# Designing a minibinder for an SprT-like protein

The binder covers a surface where helices flank a few strands, mixing nonpolar side chains with charged ones. The target is an SprT-like family protein from Bacteria candidate phyla, possibly a single domain of it, and the binder is a helical protein of 68 residues. All structures and outcomes here are computed predictions, not laboratory measurements.

Target sequence: MNNSGKQRDQGWLEDQLYSLWEEHFVDVPRPNPVLITFGRRSKRQLGCIKWADKKTQKIGRLTRHLVPGSYDDKRISIIIVTGYFKDTAIPDEVVLGTIAHEMCHYAHGFNSPLQQLYDHPHKGGVIRKEMQKRELGTLYKTANRWLKENWQNYLKSVR

Starting binder: NVMTDEEKKEAFDILKKYMSEERLEELRAELESQESPEDASEILKLVVLMVSFAKKESGKFKNSSKNQ

Backbone model:
Amino acid sequence: MNNSGKQRDQGWLEDQLYSLWEEHFVDVPRPNPVLITFGRRSKRQLGCIKWADKKTQKIGRLTRHLVPGSYDDKRISIIIVTGYFKDTAIPDEVVLGTIAHEMCHYAHGFNSPLQQLYDHPHKGGVIRKEMQKRELGTLYKTANRWLKENWQNYLKSVR
Amino acid sequence: NVMTDEEKKEAFDILKKYMSEERLEELRAELESQESPEDASEILKLVVLMVSFAKKESGKFKNSSKNQ
């Protein structure tokens, strides 16, 4: 399937991450690089954060001269969103809500050099509460509502 | 998934602008040492992603950067 109206690219995705950091997560230290990218077209897992652990120290050494300043931690965190989010038929709020969800995991110490704050990443509504605390409560609700009402129909329409 | 030969060529064309020939040869050796082509592809994609990250970081600090 050719989607010649392809709208979101790597630069756009990075811009959303930086805007969320500056506007809602400025208090969260970033002792390591936090990268973001589109992944495969996953229907169920819309976002994740993971360590980029395959040879990251050696790759970090090869690319260190490219990164301004120095980071305290050599590990790399990667936020991955589903490849479906390249399509602008999906609202910006859904993509941003997914990114912000993964930034909450980073702030809570999951796949992150920060102190781990909870035993489980999702138990007890910790993501909802964190987003509400950061004035992202409306984003959380808007994204979840759209997904509940539209995601299955969207997936059928691009089949 | 495994990058095509064309995708790999495009990646190295980008990387040549930001990495020395010595670094590129070390990267090639690392990719050749991988157990699977999927692992090699993931590493190459990560290096390209680091370049994208670095370009964005550099653009944020041009007026106050030591790079002037």
């Amino acid at each position: 399937m050719n989607n010649s109206g392809k709208q979101r690219d790597q630069g756009w995705l990075e811009d959303q991450l930086y805007s969320l950091w500056e506007e809602h997560f400025v208090d969260v230290p970033r002792p390591n690089p936090v990268l973001i990218t589109f992944g495969r077209r996953s229907k169920r897992q819309l976002g994740c954060i993971k360590w980029a652990d395959k040879k990251t120290q050696k790759i970090g050494r090869l690319t260190r001269h490219l990164v301004p300043g120095s980071y305290d931690d050599k590990r790399i965190s990667i936020i991955i969103v589903t490849g479906y989010f390249k399509d602008t038929a999906i609202p910006d709020e859904v993509v941003l809500g997914t990114i912000a969800h993964e930034m909450c995991h980073y702030a809570h110490g999951f796949n992150s050099p920060l102190q781990q704050l909870y035993d489980h990443p999702h138990k007890g509504g910790v993501i909802r509460k964190e987003m509400q605390k950061r004035e992202l409560g409306t984003l959380y609700k808007t994204a979840n509502r759209w997904l509940k009402e539209n995601w299955q129909n969207y997936l059928k329409s691009v089949r | 998934n495994v990058m095509t030969d064309e995708e790999k060529k495009e990646a190295f064309d980008i990387l040549k602008k930001y990495m020395s020939e010595e670094r590129l040869e070390e990267l090639r050796a690392e990719l050749e040492s991988q157990e699977s082509p999927e692992d090699a592809s993931e590493i190459l994609k990560l290096v390209v992603l680091m370049v994208s990250f670095a370009k964005k970081e550099s653009g944020k600090f041009k007026n106050s950067s030591k790079n002037q």

Each design is made from the baseline, the best binder so far, and compared with it. Swapped residues always belong to the binder, and the partners they touch to the target.

1. What follows from swapping E to R at position 42, L to N at 49, F to I at 53 and E to Y at 57? E42 has no steady partner, L49 and F53 share target L35, and E57 hydrogen-bonds to target Y18. The design scores far below the baseline and cannot be placed reliably. Poorer nonpolar cover for target L35 is one possible cause.

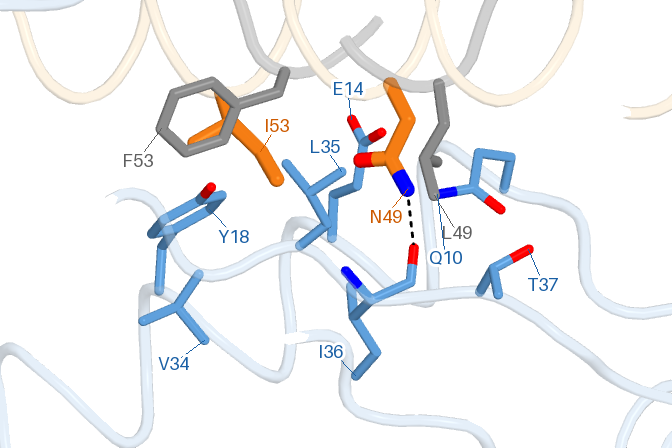
F to I at 53 and L to N at 49 near target L35 and T37, with old side chains gray, new ones orange and target residues blue. Each close-up shows one of several predicted models, with close polar atoms joined by dashes; the text goes by what most predictions agree on, which may be fewer bonds.

2. How does the binder fare with S to H at position 52 and F to Q at 53? S52 hydrogen-bonds to target E14, while F53 rests on P33, L35 and Y71. It scores far below the baseline, with no dependable pose. Histidine may be too bulky for the serine's place, though neither swap is tested alone.

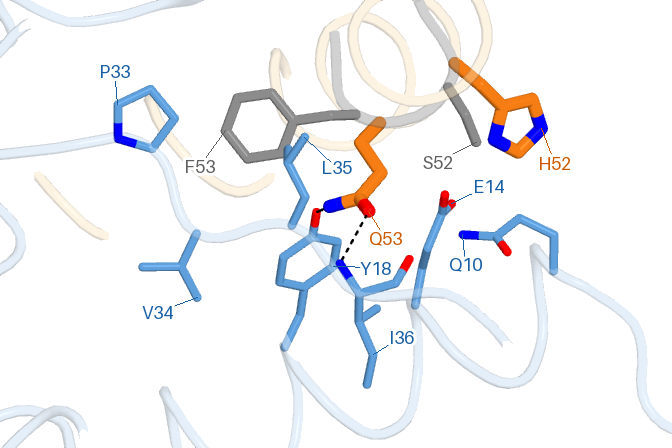
F to Q at 53 and S to H at 52, with target E14, P33 and L35.

3. What comes of M to F at position 19 and K to F at 56? M19, in a loop, touches target L62; K56, on the third helix, lies against target E14 and Y18 and pairs with D15. This design scores above the baseline and replaces it. F19 meets target H65 and L66, F56 meets target Y18 and R30, and binder E26 gains a salt bridge to R64. Broad ring surfaces probably repay the lost charge pair.

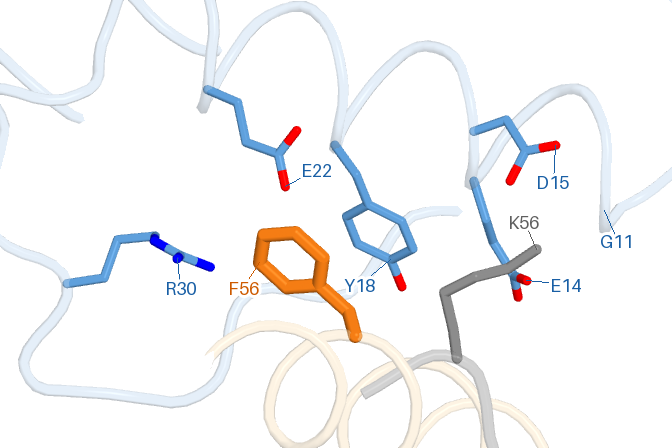
K to F at 56 among target D15, Y18 and R30.

4. What if F to M at position 19 and F to K at 56 accompany E to A at 57 and S to T at 58? The rings cover target H65, L66, Y18 and R30, E57 bonds to R30 and Y71, and S58 is free. The result scores far below the baseline. K56 recovers target D15 and T58 reaches P68, but M19 and A57 lack steady partners, suggesting that the gains cannot replace the lost packing.

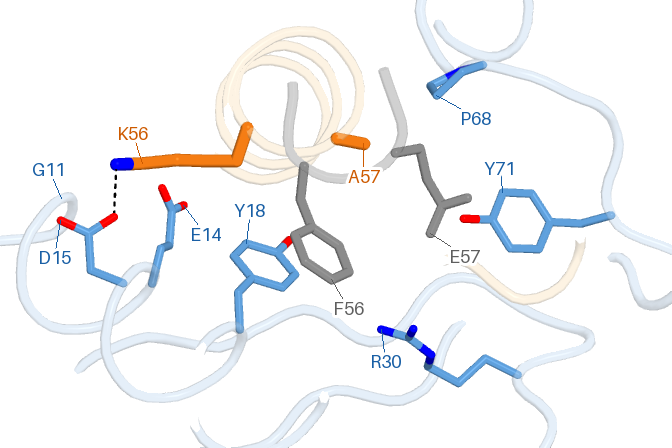
F to K at 56 and E to A at 57, with target D15, Y18 and R30.

5. Where do F to M at position 19 and F to R at 53 lead? F19 touches target H65 and L66, and F53 sits among P33, L35, V67 and Y71. The pair scores far below the baseline, leaving the pose uncertain. Burying a charge in that largely nonpolar patch is probably costly, as may be losing the ring at 19.

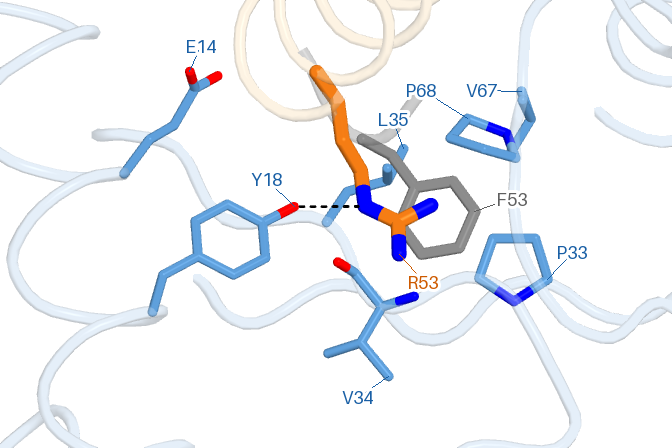
F to R at 53 beside target P33, L35 and V67.

6. What is the effect of F to L at position 19 with I to F at 43? F19 lies on target H65 and L66, and I43 on K55 and I59. The design scores below the baseline. F43 adds target K58 and L62, but L19 only grazes its neighbors, so the loop may lose more than the helix gains.

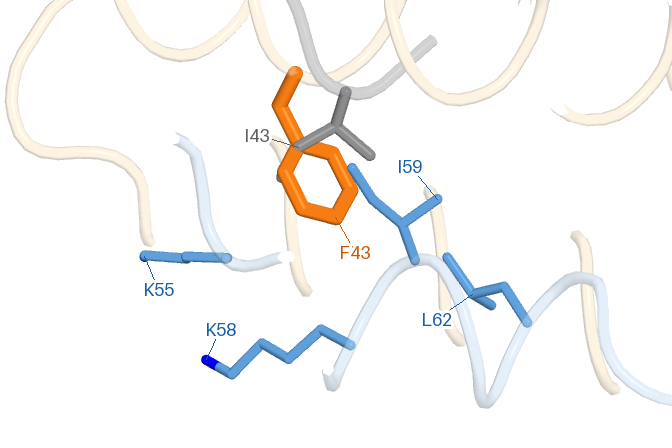
I to F at 43, with target K55, K58, I59 and L62.

7. How about L to E at position 27, M to W at 50, and F to I at both 53 and 56? L27 touches target L62, M50 and F53 share P33 and L35, and F56 covers target Y18 and R30. No trustworthy pose emerges, and the design scores far below the baseline. Tryptophan may crowd the middle of the interface, although any of the swaps could contribute.

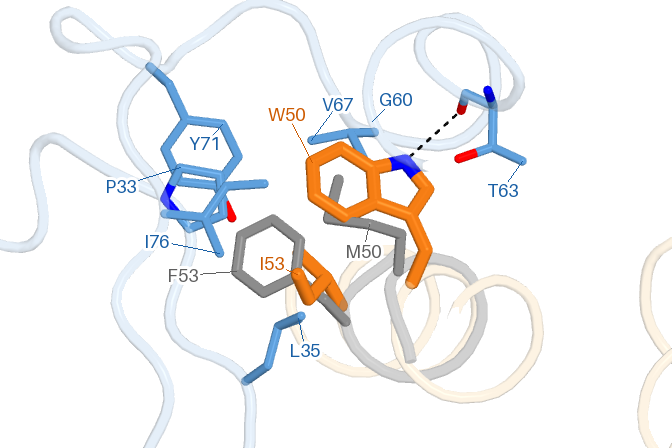
M to W at 50 and F to I at 53 near target P33, L35 and T63.

8. What happens with R to N at position 23, L to V at 27, E to L at 57 and K to E at 60? R23 touches target R64 and H65, L27 touches L62, E57 bonds to R30 and Y71, and K60 has no regular partner. The design scores about level with the baseline and is not kept. N23 retains target H65, V27 retains L62, L57 finds V67 and E60 stays free. These positions seem to allow some variety.

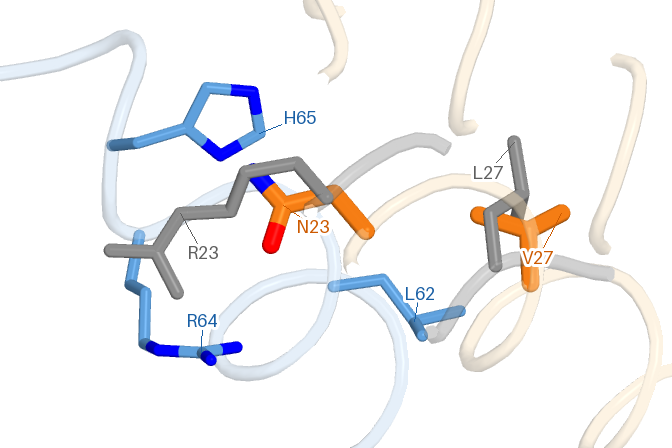
R to N at 23 and L to V at 27, with target L62, R64 and H65.

9. What do L to V at position 27, D to E at 39, F to Q at 53 and F to W at 61 bring? L27 touches target L62, D39 pairs with K55, F53 occupies the patch around P33 and L35, and F61 lacks a steady contact. The design scores above the baseline, and all four swaps carry forward. V27 keeps target L62, E39 lets go of K55, and Q53 stays on P33 and L35 while hydrogen-bonding to Y71. W61 lies against target D15, Y18 and E22, giving E22 a hydrogen bond that phenylalanine's ring cannot offer. This wider footprint plausibly helps, but no swap is isolated.

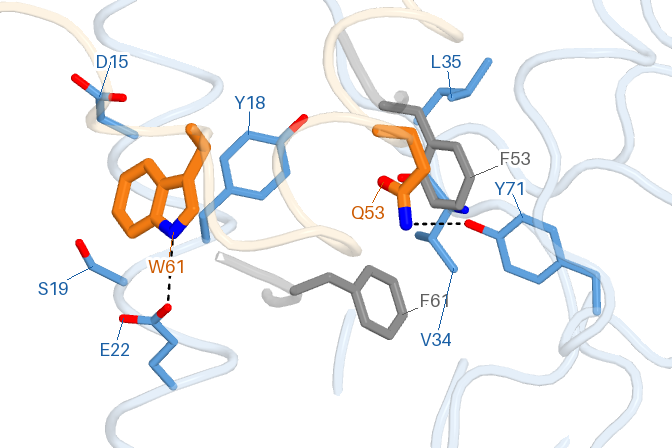
F to Q at 53 and F to W at 61, with target Y18, E22, L35 and Y71.

10. How do R to D at position 23, E to R at 26, V to T at 27 and M to L at 50 play out? R23 and E26 meet target R64, V27 touches L62, and M50 spans P33, L35, I59 and T63. Together they score far below the baseline. The binder shifts: D23 lands on target L62, R26 and T27 make only glancing contact, and L50 trades I59 and T63 for G60. The broken salt bridge at 26 and leucine's shorter reach may both matter.

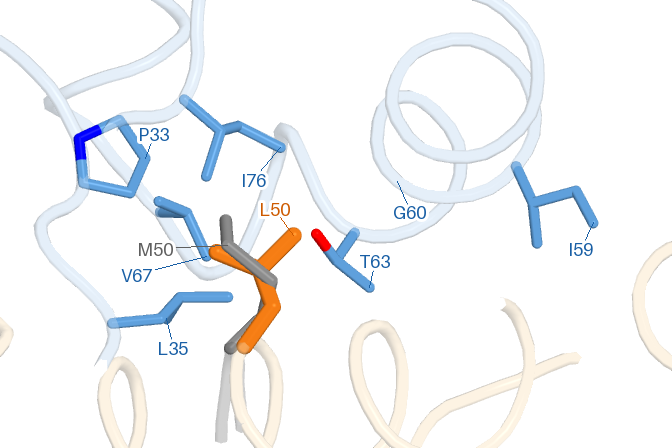
M to L at 50 amid target P33, L35, I59 and T63.

11. What results from R to T at position 23, E to D at 42, F to I at 56 and E to Y at 57? R23 touches target R64 and H65, E42 pairs with K55, E57 pairs with R30, and F56 contacts target Y18, W21, E22 and R30. The design scores far below the baseline, without a settled placement. Isoleucine probably cannot match the ring's coverage, and both salt bridges are at risk.

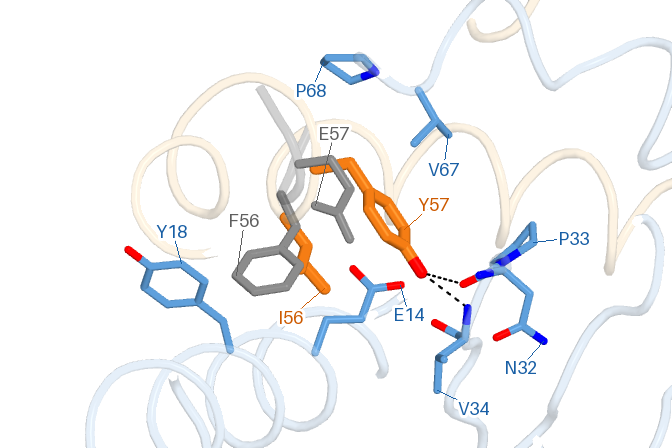
F to I at 56 and E to Y at 57 near target Y18, P33 and V67.

12. What about V to K at position 47 with L to V at 49? V47 rests on target L62 and T63, and L49 on Q10 and L35. This pair scores far below the baseline and yields no reliable complex. Lysine likely puts a charge into a snug nonpolar contact, while valine may fall short of target L35.

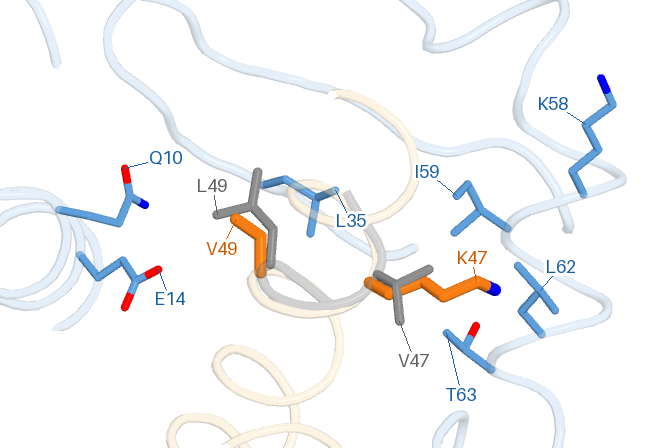
L to V at 49 and V to K at 47, overlaid on the earlier pose beside target L35, L62 and T63.

13. Where does a design land with F to M at position 19, Q to L at 53, F to K at 56 and E to I at 57? F19 touches target H65 and L66, Q53 bonds to Y71, F56 sits by target Y18 and W21, and E57 pairs with R30. It scores far below the baseline. M19 keeps only target L66, L53 loses the hydrogen bond, K56 turns to E14 and D15, and I57 meets P68. As in design 4, removing both rings is a likely cost.

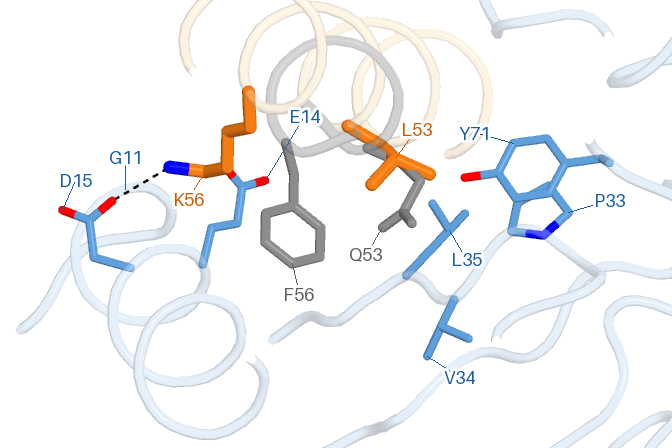
Q to L at 53 and F to K at 56, with target E14, D15, L35 and Y71.

14. How does the binder respond to Y to F at position 18, E to R at 30, L to I at 46 and E to M at 57? Binder Y18 has a backbone hydrogen bond with target H65, E30 pairs with K58 and R61, L46 touches K55 and I59, and E57 pairs with R30. It scores far below the baseline. F18 keeps its bond, I46 moves to target L35 and T56, and M57 touches target R30 and Y71. The new arginine merely brushes target K55, and its charge probably suits this basic helix poorly.

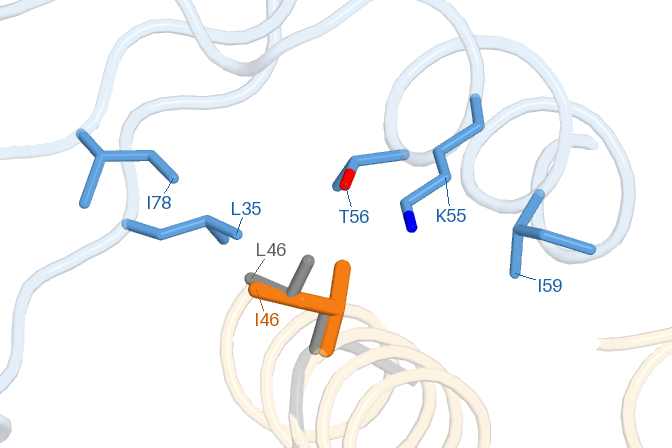
L to I at 46 among target L35, K55, T56 and I59.

15. What follows Y to G at position 18, E to V at 26, L to T at 46 and F to E at 56? Binder Y18 bonds to target H65, E26 pairs with R64, L46 touches K55 and I59, and F56 lies by target Y18 and W21. The design scores far below the baseline, and the pose moves. G18 skims target L66, V26 meets L62 and T46 meets T56. E56 sits near target D15, so repulsion may compound the lost packing.

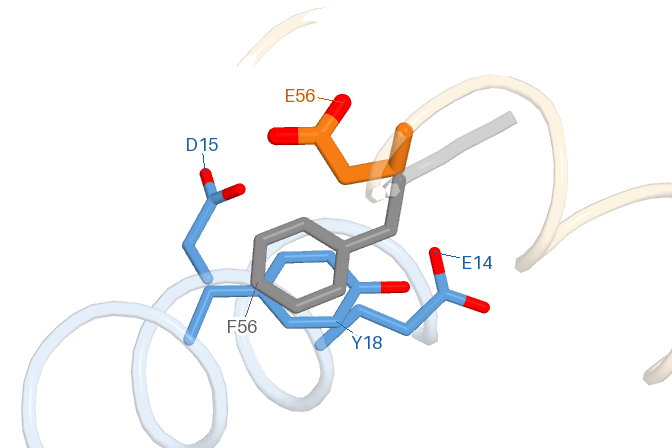
F to E at 56 near target E14, D15 and Y18, with the old binder overlaid on the new pose.

16. What do V to H at position 47 and E to I at 57 do? V47 contacts target L62 and T63, and E57 forms a salt bridge with R30. They score far below the baseline, with the binder's position unresolved. Since design 8 tolerates leucine at 57, suspicion falls more on the larger, more polar residue at 47.

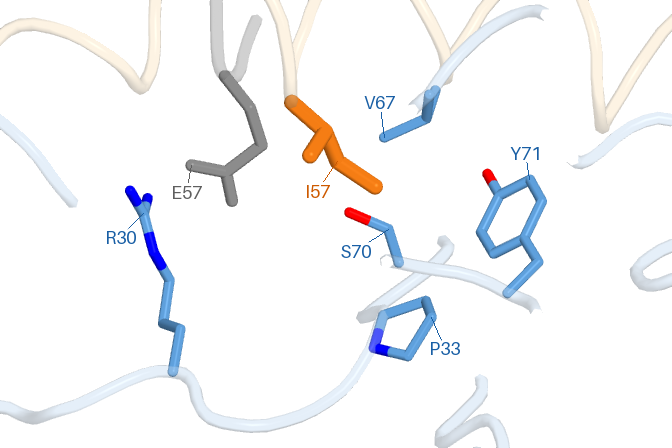
E to I at 57 beside target R30, V67 and Y71.

17. How do F to A at position 19 and L to F at 49 compare? F19 covers target H65 and L66, and L49 touches Q10 and L35. The design scores far below the baseline and has no convincing pose. Alanine presumably leaves a gap, while the ring at 49 may not fit.

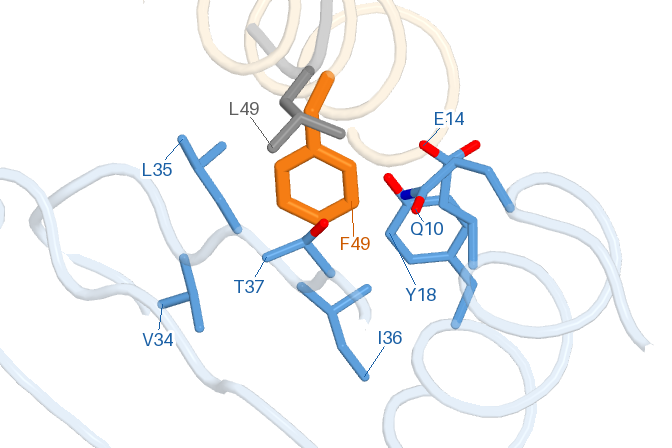
L to F at 49, overlaid on the earlier pose near target Q10, L35 and T37.

18. What is the outcome of Y to K at position 18 with L to T at 46? Binder Y18 makes its backbone bond with target H65, and L46 leans on K55 and I59. This design scores below the baseline. K18 preserves the bond and adds target L66, T46 keeps only I59, and binder E26 loses its salt bridge to R64. Thinner packing from the small, polar threonine may contribute.

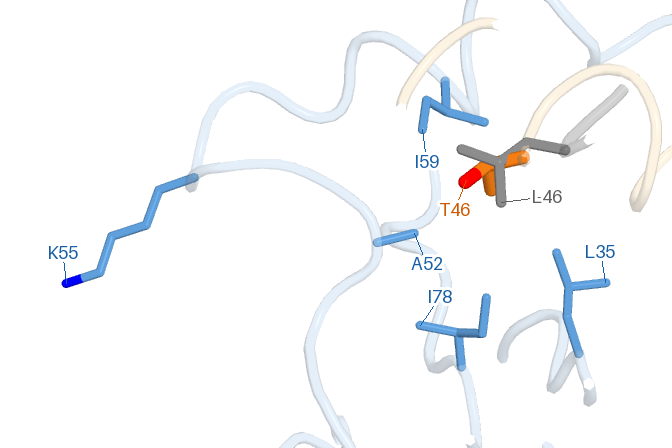
L to T at 46, with target L35, K55 and I59.

19. What comes of R to Y at position 23, E to N at 42, Q to F at 53 and A to S at 54? R23 touches target R64 and H65, E42 pairs with K55, Q53 bonds to Y71, and A54 rests on L66. The design scores far below the baseline. In a shifted pose, Y23 bonds to the backbone of target L62, N42 has no partner, F53 meets Y71 without a hydrogen bond, and S54 hardly reaches L66. Earlier baselines carry F53, so the other swaps or their combination seem likelier causes.

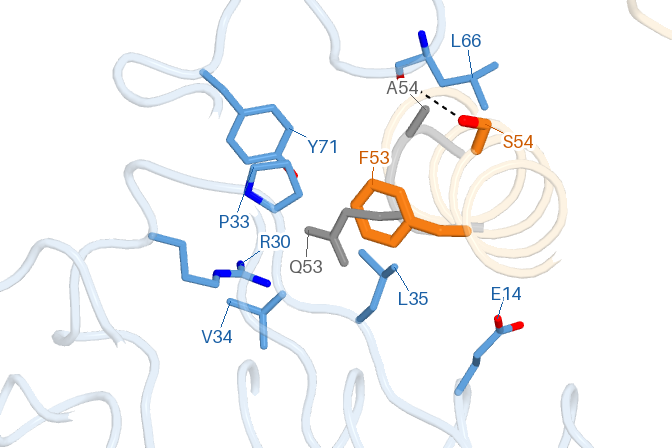
Q to F at 53 and A to S at 54 near target P33, L35, L66 and Y71.

The best overall is design 9, which scores far above the start and has a confidently predicted interface. It carries F19 and F56 from design 3, plus V27, E39, Q53 and W61.

Its sequence: NVMTDEEKKEAFDILKKYFSEERLEEVRAELESQESPEEASEILKLVVLMVSQAKFESGKWKNSSKNQ

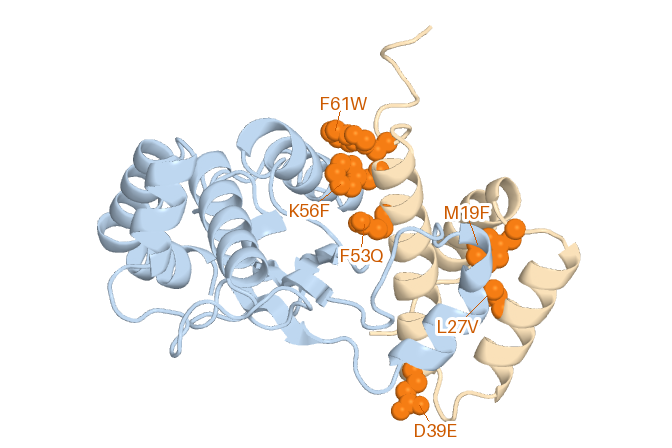
The whole final complex, with the target pale blue, the binder pale orange and side chains that differ from the start as orange spheres.

The predictions favor a nonpolar face on the binder's third helix: I43, L46, V47, L49, M50 and A54, covering target L35, I59, L62, T63 and L66. Around it they favor aromatic rings, with F19 on target H65 and L66, and F56 and W61 around target Y18 and E22. Acidic side chains at binder positions 26, 30 and 42 complement target R64, K58, R61 and K55. Position 53 can hold phenylalanine or, in a suitable setting, a glutamine that bonds to target Y71. Position 27 accepts leucine or valine, and 23 and 57 show some latitude.

Because the swaps come in groups, the warnings are inferences. The predictions disfavor removing the rings at 19 and 56, placing charge at 47 or 53, reversing the charges at 26 and 30, and changing the size, shape or polarity of the closely fitted residues at 46, 47, 49 and 50.